Tuning a minibinder against a bacterial Panacea domain protein

The target was a bacterial Panacea domain-containing protein, or possibly one domain of it, with this sequence: MKALATNLCNNILVRGKEENISITPMKLQKLMYFVCRDYVQATGESPIAEPFEVWKYGPVLPSVYGEFRTFGSKPITEFAKDAMGCARKVSESKNPILSQVIDIVWAKYKRYTGSALSAMTHERGSGWYSAYMSGREKITLEDMENDKTGK

The starting design was a helical minibinder of 65 residues: MSQLERLAEYVRELEAAGLITPADARRVEQQLWRIAAKERRNGSYTEADLERADRLLRRAMRLFQ

Computed backbone of the complex, before any changes:
């Protein structure tokens, strides 16, 4: 079952809040990318329906961009909210593989800056690079399966 | 490859692609150079040092405006 990107991003933002580690919009997008990429590599499918797009500084989920664009380059201080003003997360107890992937990605990258993560998503061999060099606007499951960045 | 090395390479990539100006690239590079010198002198640098360089780069990139 596929989750909303804006709910999944809250699972990451919760970890930042719990550990008092700042997350900017750019950092969030890249952490989301690595979570989705590693989930695809573990399961063969994306945890979210929305594809990452090929933007000039790396992969971006437009829904998540829209949610947090007002923060600009500053740390995010609010969870994503639905139309009723409620912050929701993906149930990690009902998806233990996703929970494990989030934990591993968070542990590995939580102290990276957003720009350093952006640089990683730009590297030759990344899913973004493959899509960009092929002239595509969206990053595919195959792009993520073949992405060995940081491994 | 360290975060410092990744940022240095990225600054050059972005400048070459026209995504940041040469002036901004030089300013970020100067900050990265100061961090590298601190590492050589003291054996380490802090997350705060790196965050300062990152803030300059983010402003140069006009991130998520």
């Amino acid at each position: 079952m596929k989750a909303l990107a804006t709910n999944l991003c809250n699972n990451i933002l919760v970890r930042g809040k719990e550990e008092n580690i700042s997350i900017t919009p750019m950092k969030l997008q890249k952490l989301m990318y690595f979570v989705c990429r590693d989930y695809v590599q573990a399961t063969g499918e994306s945890p979210i329906a929305e594809p990452f797009e090929v933007w000039k500084y790396g992969p971006v989920l437009p829904s998540v961009y829209g949610e947090f664009r007002t923060f600009g380059s500053k740390p995010i201080t609010e969870f994503a909210k639905d139309a009723m003003g409620c912050a929701r997360k993906v149930s990690e107890s009902k998806n233990p593989i996703l929970s494990q992937v989030i934990d591993i990605v968070w542990a590995k990258y939580k102290r990276y800056t957003g720009s350093a993560l952006s640089a990683m998503t730009h590297e030759r061999g990344s899913g973004w690079y493959s899509a960009y060099m092929s002239g595509r606007e969206k990053i595919t499951l195959e792009d993520m399966e073949n992405d060995k960045t940081g491994k | 490859m360290s975060q410092l090395e990744r940022l240095a390479e990225y600054v050059r990539e972005l400048e070459a692609a026209g995504l940041i100006t040469p002036a901004d690239a030089r300013r970020v590079e100067q900050q990265l150079w100061r961090i590298a010198a601190k590492e050589r002198r003291n054996g380490s640098y802090t997350e705060a040092d790196l965050e300062r360089a990152d803030r300059l780069l983010r402003r140069a990139m006009r991130l998520f405006q």

The site centred on a helical stretch of the target from Gly114 to His122, flanked by Arg111, Tyr112 and Thr113 on one side and Glu123 on the other. Nearby lay a second patch that included Met26, Lys56, Tyr57, Tyr65 and Ser73. The binder approached with its first and third helices, the loop after the first helix, and its C-terminal tail.

All structures and outcomes here were computed, so they are a model's predictions of binding and not measurements. Each candidate was made from the best design so far, the incumbent, and compared with it.

The first candidate changed the binder's arginine 6 to glutamine, and was predicted to bind far more weakly. In the starting design, Arg6 reached from the first helix to lie against the target's Met120 and form a salt bridge with Glu123. Glutamine is shorter and neutral, so it could offer no such charge pairing. The model found no reliable placement for this variant, which left the lost salt bridge as a likely but inferred cause.

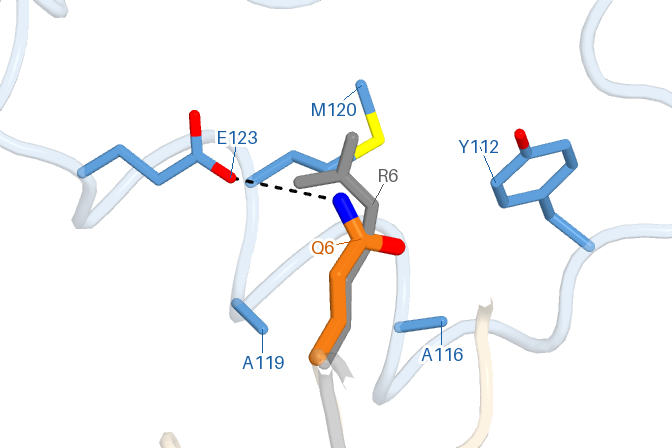
Arginine 6 to glutamine near the target's Met120 and Glu123, with the old side chain in gray, the new one in orange and target residues in blue. In every panel, a dashed line is a polar contact in that particular model; some don't hold up in repeat predictions, and the text doesn't count them.

Changing glutamate 47 to methionine together with leucine 63 to alanine was predicted to stabilize the complex. On the third helix, Glu47 had formed a salt bridge with the target's Arg111. Met47 gave up that pairing but lay against both Arg111 and Thr113, whose side chains have nonpolar portions that can suit a flexible, greasy neighbour. In the tail, Ala63 lost the leucine's contacts with the target's Met26 and Tyr57, and the binder's Phe64 came away from Pro25, Met26 and Tyr65. Neither mutation was tested alone, so the gain belonged to the pair, and both were carried into the new incumbent.

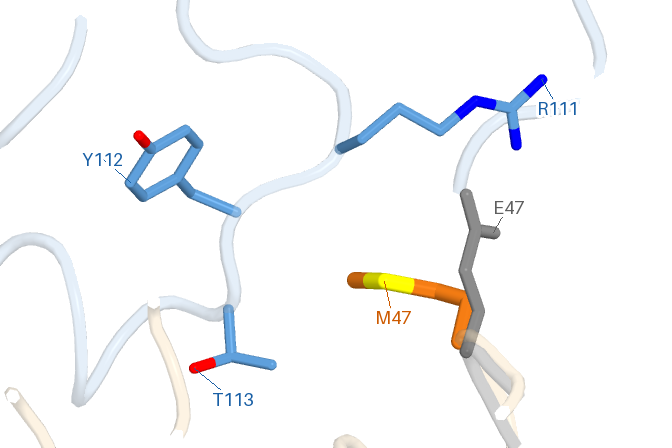
Glutamate 47 to methionine, beside the target's Arg111, Tyr112 and Thr113.

With methionine 47 changed to leucine, the design was expected to be a weaker binder. Leu47 still met the target's Arg111 but no longer reached Thr113. Both side chains are hydrophobic, so shape probably mattered here, with the longer, unbranched methionine spanning a surface that leucine could only partly cover. Met47 stayed.

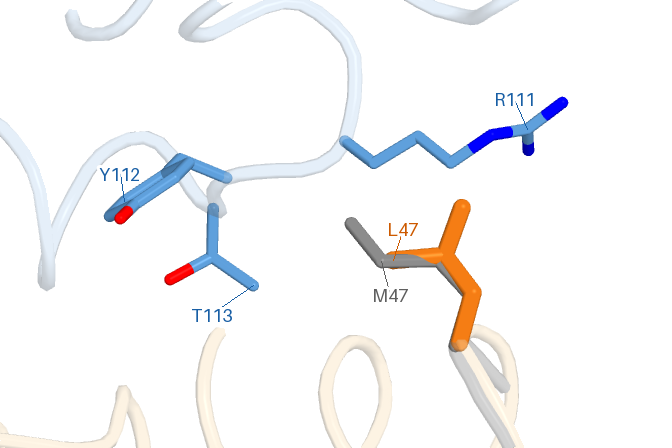
Methionine 47 to leucine, with the target's Arg111, Tyr112 and Thr113.

Leucine 19 to isoleucine was predicted to destabilize the complex severely. Leu19, in the loop after the first helix, rested against the target's Lys56 and Tyr57 and hydrogen-bonded to Tyr57 through its backbone. Ile19 touched the same residues but lost the hydrogen bond. Elsewhere, the binder's Glu13 lost its hydrogen bond to His122, Leu14 parted from Tyr57, and Met61 from Met26. Isoleucine branches right next to the backbone, which may have shifted the loop and unsettled its neighbours.

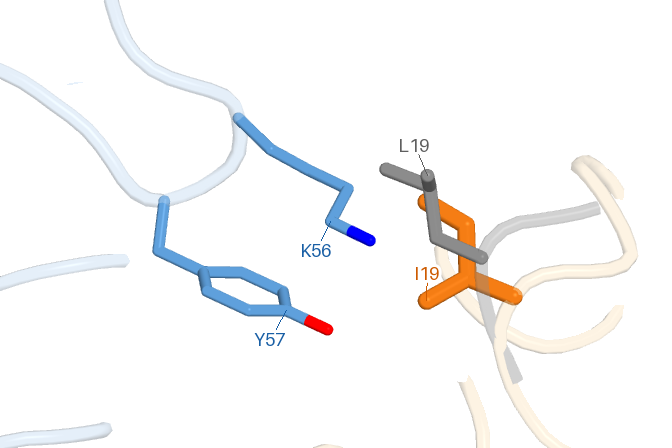
Leucine 19 to isoleucine, next to the target's Lys56 and Tyr57.

A candidate carrying arginine 6 to phenylalanine was expected to be a much weaker binder, and it could not be docked with confidence. An aromatic ring might in principle lie against the target's Met120, as the arginine had, but it has no charge to offer Glu123. Together with the glutamine result, this suggested that neither a polar nor a hydrophobic side chain could stand in for the salt bridge.

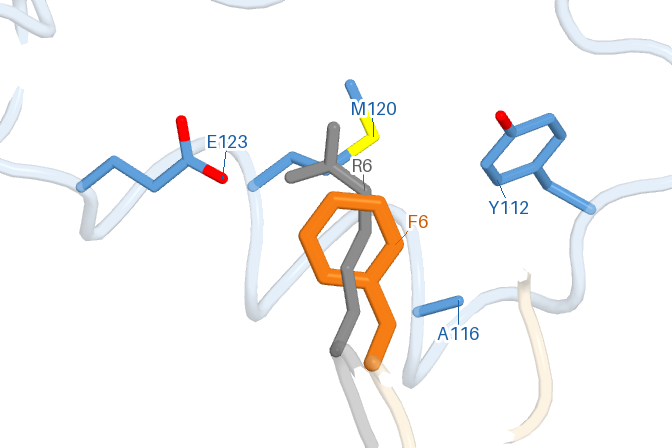
Arginine 6 to phenylalanine, among the target's Tyr112, Ala116, Met120 and Glu123.

Mutating leucine 14 to tryptophan gave a design predicted to bind far more weakly. Leu14, on the first helix, had made a hydrophobic contact with the target's Tyr57. Tryptophan is also hydrophobic, but its rigid double ring needs much more room. Crowding was a reasonable guess, though the variant's position on the target was too uncertain to show it.

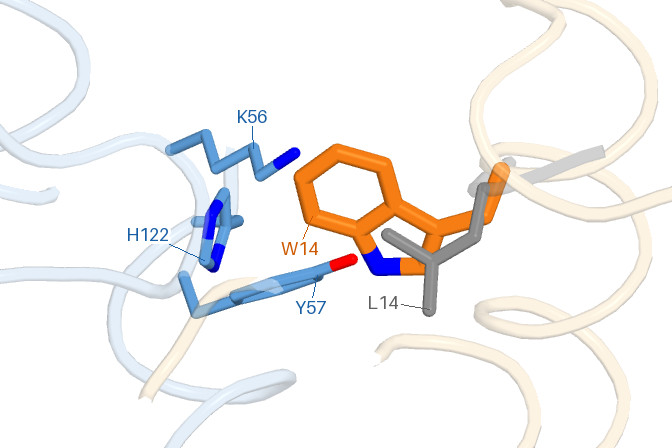
Leucine 14 to tryptophan, near the target's Lys56, Tyr57 and His122.

Phenylalanine 64 to tyrosine left predicted binding about the same. In the incumbent, this tail residue only grazed the target's Lys56 and Tyr57, and Tyr64 made no lasting contact. The added hydroxyl apparently found no partner and cost little, so the incumbent kept Phe64.

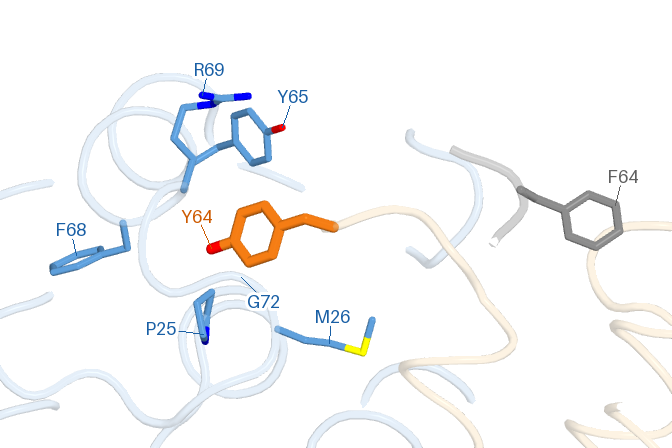
Phenylalanine 64 to tyrosine, with the old binder laid onto the new pose near the target's Pro25, Met26, Tyr65 and Phe68.

For leucine 7 to glutamate, the prediction was a sharply destabilized complex, with no dependable binding arrangement. Leu7 had sat on the target's Ser115 and Ala116, small residues that let the binder's first helix come close. A carboxylate there would probably have been shut away from water with no positive charge to compensate.

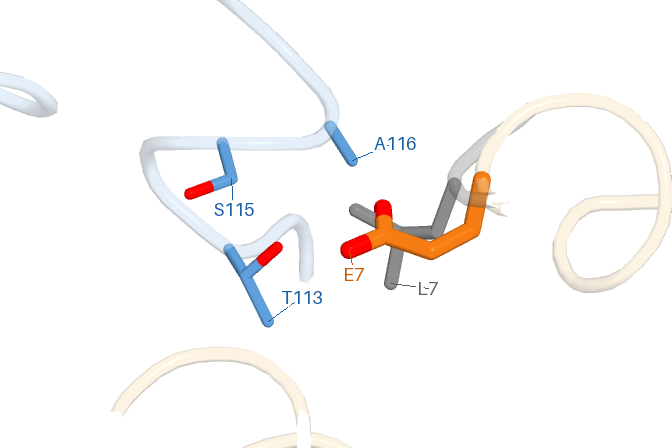
Leucine 7 to glutamate, with the variant laid onto the earlier design's pose beside the target's Thr113, Ser115 and Ala116.

The candidate with glutamine 3 changed to asparagine was predicted to bind much more weakly. Gln3, near the start of the first helix, hydrogen-bonded to the target's backbone at Arg111 and Thr113 while resting against Tyr112 and Ala116. Asparagine has the same amide on a chain one carbon shorter. No trustworthy complex emerged, but since hydrogen bonds are sensitive to distance and angle, the shorter reach was a plausible explanation.

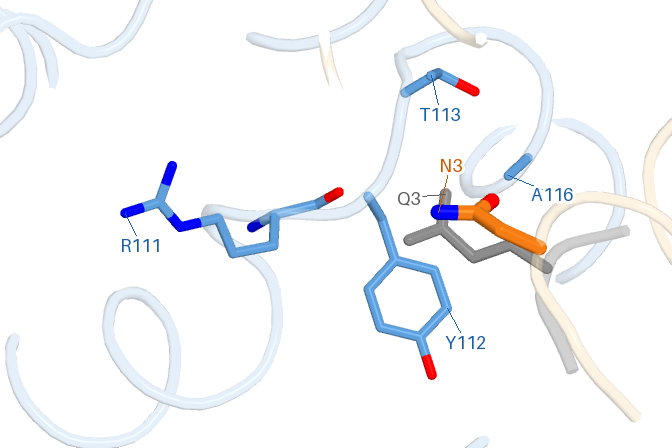
Glutamine 3 to asparagine, facing the target's Arg111, Tyr112, Thr113 and Ala116.

Changing the binder's leucine 57 to histidine was expected to make a far weaker binder. Leu57 touched the target's Ser115 from the third helix, as Leu7 did from the first. A flat, polar ring may have fitted poorly where the two helices closed around that serine, although the model did not settle on a pose that could confirm this.

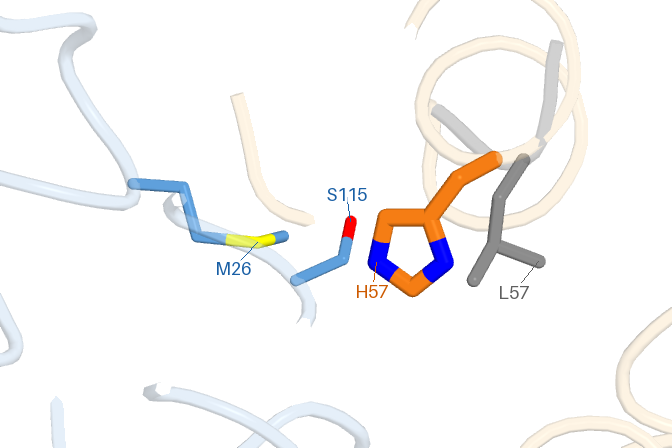
Leucine 57 to histidine, with the variant laid onto the earlier design's pose near the target's Met26 and Ser115.

Glutamate 51 to valine was predicted to destabilize the complex greatly, and the variant had no convincing placement. Glu51 had only brushed the target's Thr113, so the contacts did not explain a loss this large. Valine is less comfortable in a helix than glutamate and may have disturbed the binder's third helix, but that was conjecture.

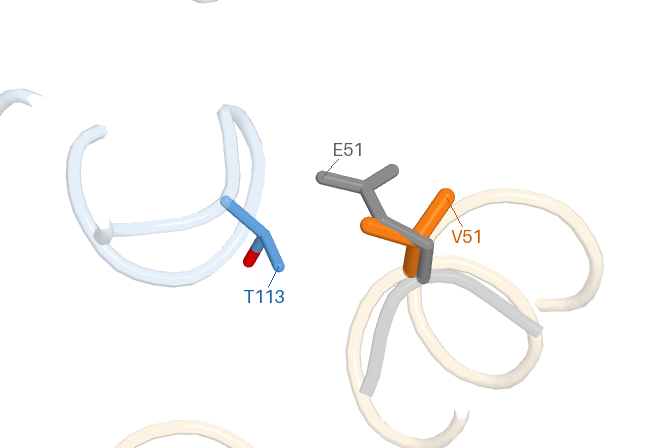
Glutamate 51 to valine, with the variant laid onto the earlier design's pose by the target's Thr113.

Mutating alanine 63 to tyrosine produced a candidate predicted to bind more tightly. Ala63 had made no consistent contact from the tail, whereas Tyr63 lightly touched the target's Tyr57. The larger ring may have covered some surface or steadied the tail, but so faint a contact did not fully account for the gain. Tyr63 joined Met47 in the incumbent.

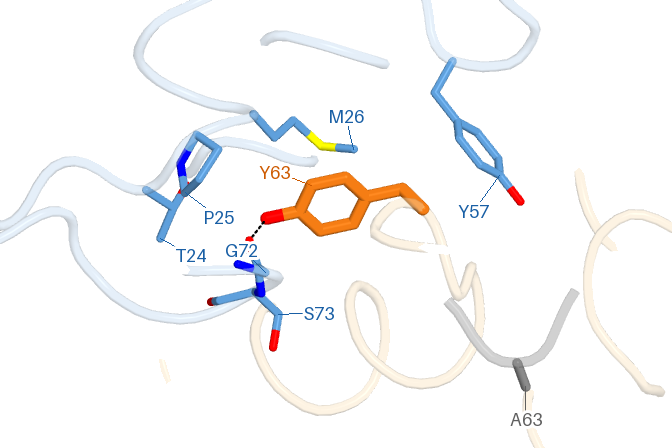
Alanine 63 to tyrosine, with the old binder laid onto the new pose near the target's Met26, Tyr57 and Ser73.

Phenylalanine 64 to alanine was expected to give a weaker binder. Phe64 now skimmed the target's Tyr65 and Gly72, and Ala64 kept no regular contact. Since tyrosine had been tolerated here earlier, an aromatic ring seemed to contribute something, perhaps by shaping the tail, that these slight contacts did not reveal.

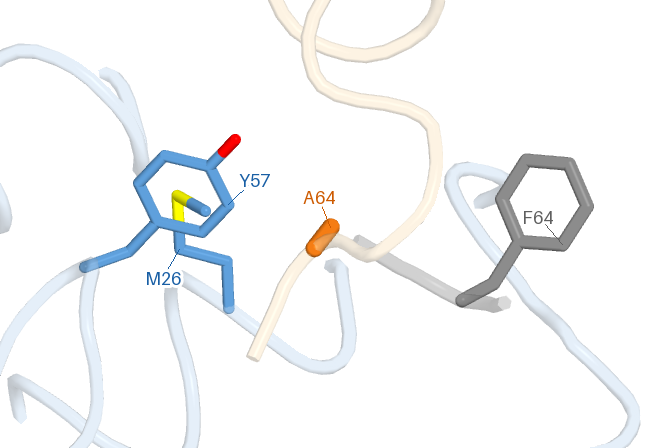
Phenylalanine 64 to alanine, with the old binder laid onto the new pose near the target's Met26 and Tyr57.

Arginine 6 to tryptophan was predicted to weaken binding drastically, again without a credible docked structure. Tryptophan offered plenty of surface for the target's Met120 but no positive charge for Glu123. Glutamine, phenylalanine and tryptophan differ widely in size and polarity, so their shared lack of that charge was the simplest reading of all three results.

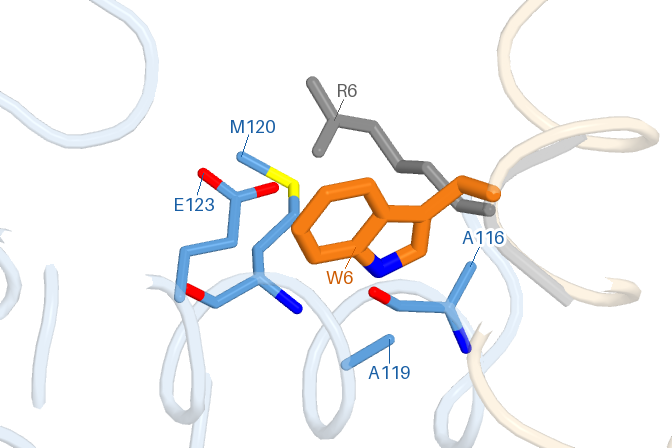
Arginine 6 to tryptophan, with the variant laid onto the earlier design's pose by the target's Ala116, Ala119, Met120 and Glu123.

A candidate combining glutamine 3 to asparagine with tyrosine 63 to serine was expected to be a much weaker binder. The model could not place it reliably. The mutations altered both the residue that hydrogen-bonded to the target's Arg111 and Thr113 backbone and the one that skirted Tyr57. Asn3 alone had already caused a large predicted loss and may have been enough again, while the effect of Ser63 could not be separated.

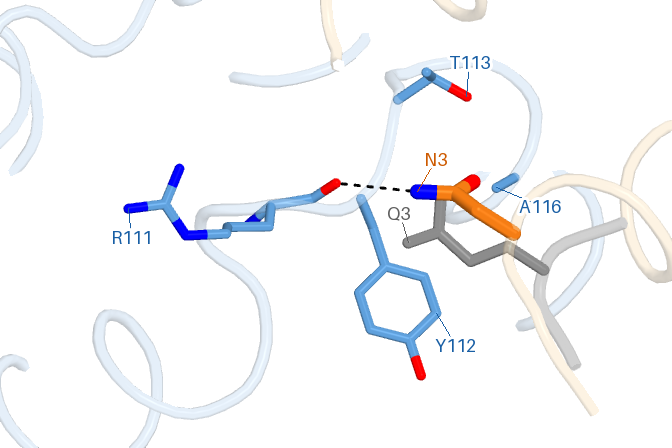
Glutamine 3 to asparagine in the double mutant, with the target's Arg111, Tyr112, Thr113 and Ala116.

Arginine 58 to glutamate was predicted to stabilize the complex. On the third helix, Arg58 had lain against the target's Ser73 and hydrogen-bonded to its backbone. Glu58 still touched Ser73, but hydrogen-bonded to Thr24 instead and made contact with both Thr24 and Met26. A carboxylate is a good acceptor for a threonine hydroxyl, and the shorter side chain may have let the binder seat better.

The changes spread across the interface. The binder's Gln3 gained a hydrogen bond to Thr113 and Arg6 gained contact with Ala116 and Ala119, while Glu13 lost its hydrogen bond to His122 and Asp54 lay less closely against Ser115. Glu58 was carried forward.

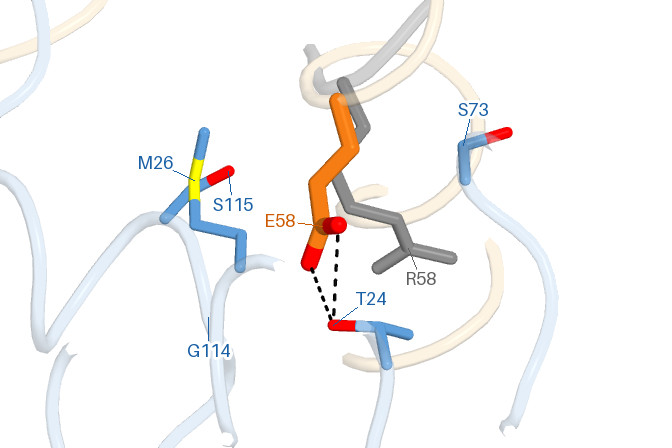
Arginine 58 to glutamate, among the target's Thr24, Met26 and Ser73.

With leucine 19 changed to valine and arginine 59 to serine, the design was predicted to bind more weakly. Val19 still met the target's Lys56 and Tyr57 but lacked the backbone hydrogen bond to Tyr57. Ser59, like the arginine before it, had only glancing contact with Ser73. The binder's Arg55 picked up a contact with Lys74, and Phe64 lost a backbone hydrogen bond to Tyr65. Valine branches next to the backbone as isoleucine does, and both lost the same bond, which cast suspicion on position 19 without excluding a part for Ser59.

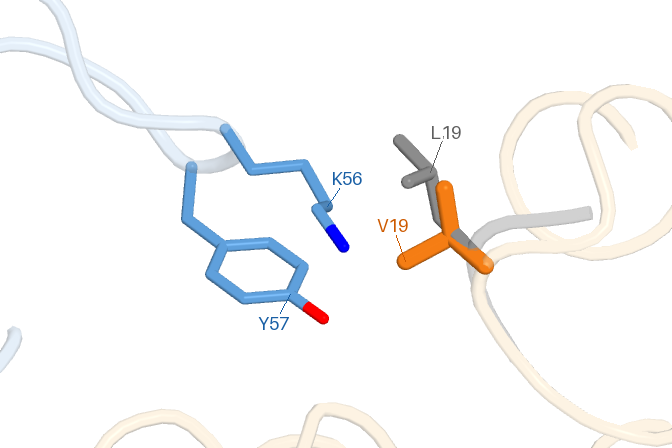
Leucine 19 to valine, against the target's Lys56 and Tyr57.

Pairing glutamine 3 to glutamate with methionine 61 to arginine was predicted to destabilize the complex heavily, leaving no well-defined binding mode. Glutamate matches glutamine's length but cannot normally donate hydrogen bonds, as Gln3 probably did to the target's backbone at Arg111 and Thr113. Met61, just past the third helix, had nestled among the target's Met26, Tyr57 and Ser115, a largely nonpolar setting for an arginine. Either mutation could have been responsible, and neither was kept.

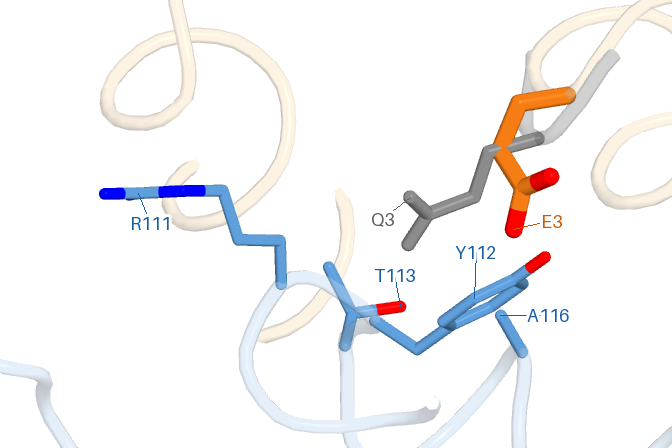
Glutamine 3 to glutamate, with the variant laid onto the earlier design's pose at the target's Arg111, Tyr112, Thr113 and Ala116.

The best design overall carried glutamate 47 to methionine, arginine 58 to glutamate, and leucine 63 to tyrosine by way of alanine. It had a confidently modelled interface and was predicted to bind far more tightly than the starting design. Its sequence was: MSQLERLAEYVRELEAAGLITPADARRVEQQLWRIAAKERRNGSYTMADLERADRLLERAMRYFQ

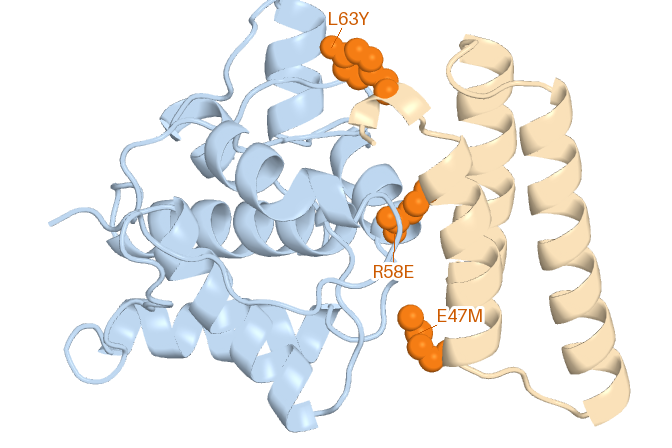
The whole final complex, with the target in pale blue, the binder in pale orange and the side chains that differ from the start as orange spheres.

Against this target, the predictions favored a first helix with precise polar anchors: glutamine at 3 for the target's backbone at Arg111 and Thr113, and a long, positive arginine at 6 for Glu123. They favored leucines at binder positions 7 and 57 around Ser115, and at 14 and 19 against Tyr57. The binder's Tyr10 hydrogen-bonded to Ser118 and His122, and its Asp54 to Thr113 and Ser115, though neither was varied. Met61 lay among the target's Met26, Tyr57 and Ser115 but was never changed alone.

On the third helix, the predictions preferred methionine to leucine at 47, along the target's Arg111 to Thr113, and glutamate to arginine at 58, where it could hydrogen-bond to Thr24. In the tail, they favored aromatic rings over alanine at 63 and 64. They argued against shortening residue 3, removing the charge at 6, putting glutamate at 7 or histidine at 57, enlarging 14 to tryptophan, branching next to the backbone at 19, and placing valine at 51.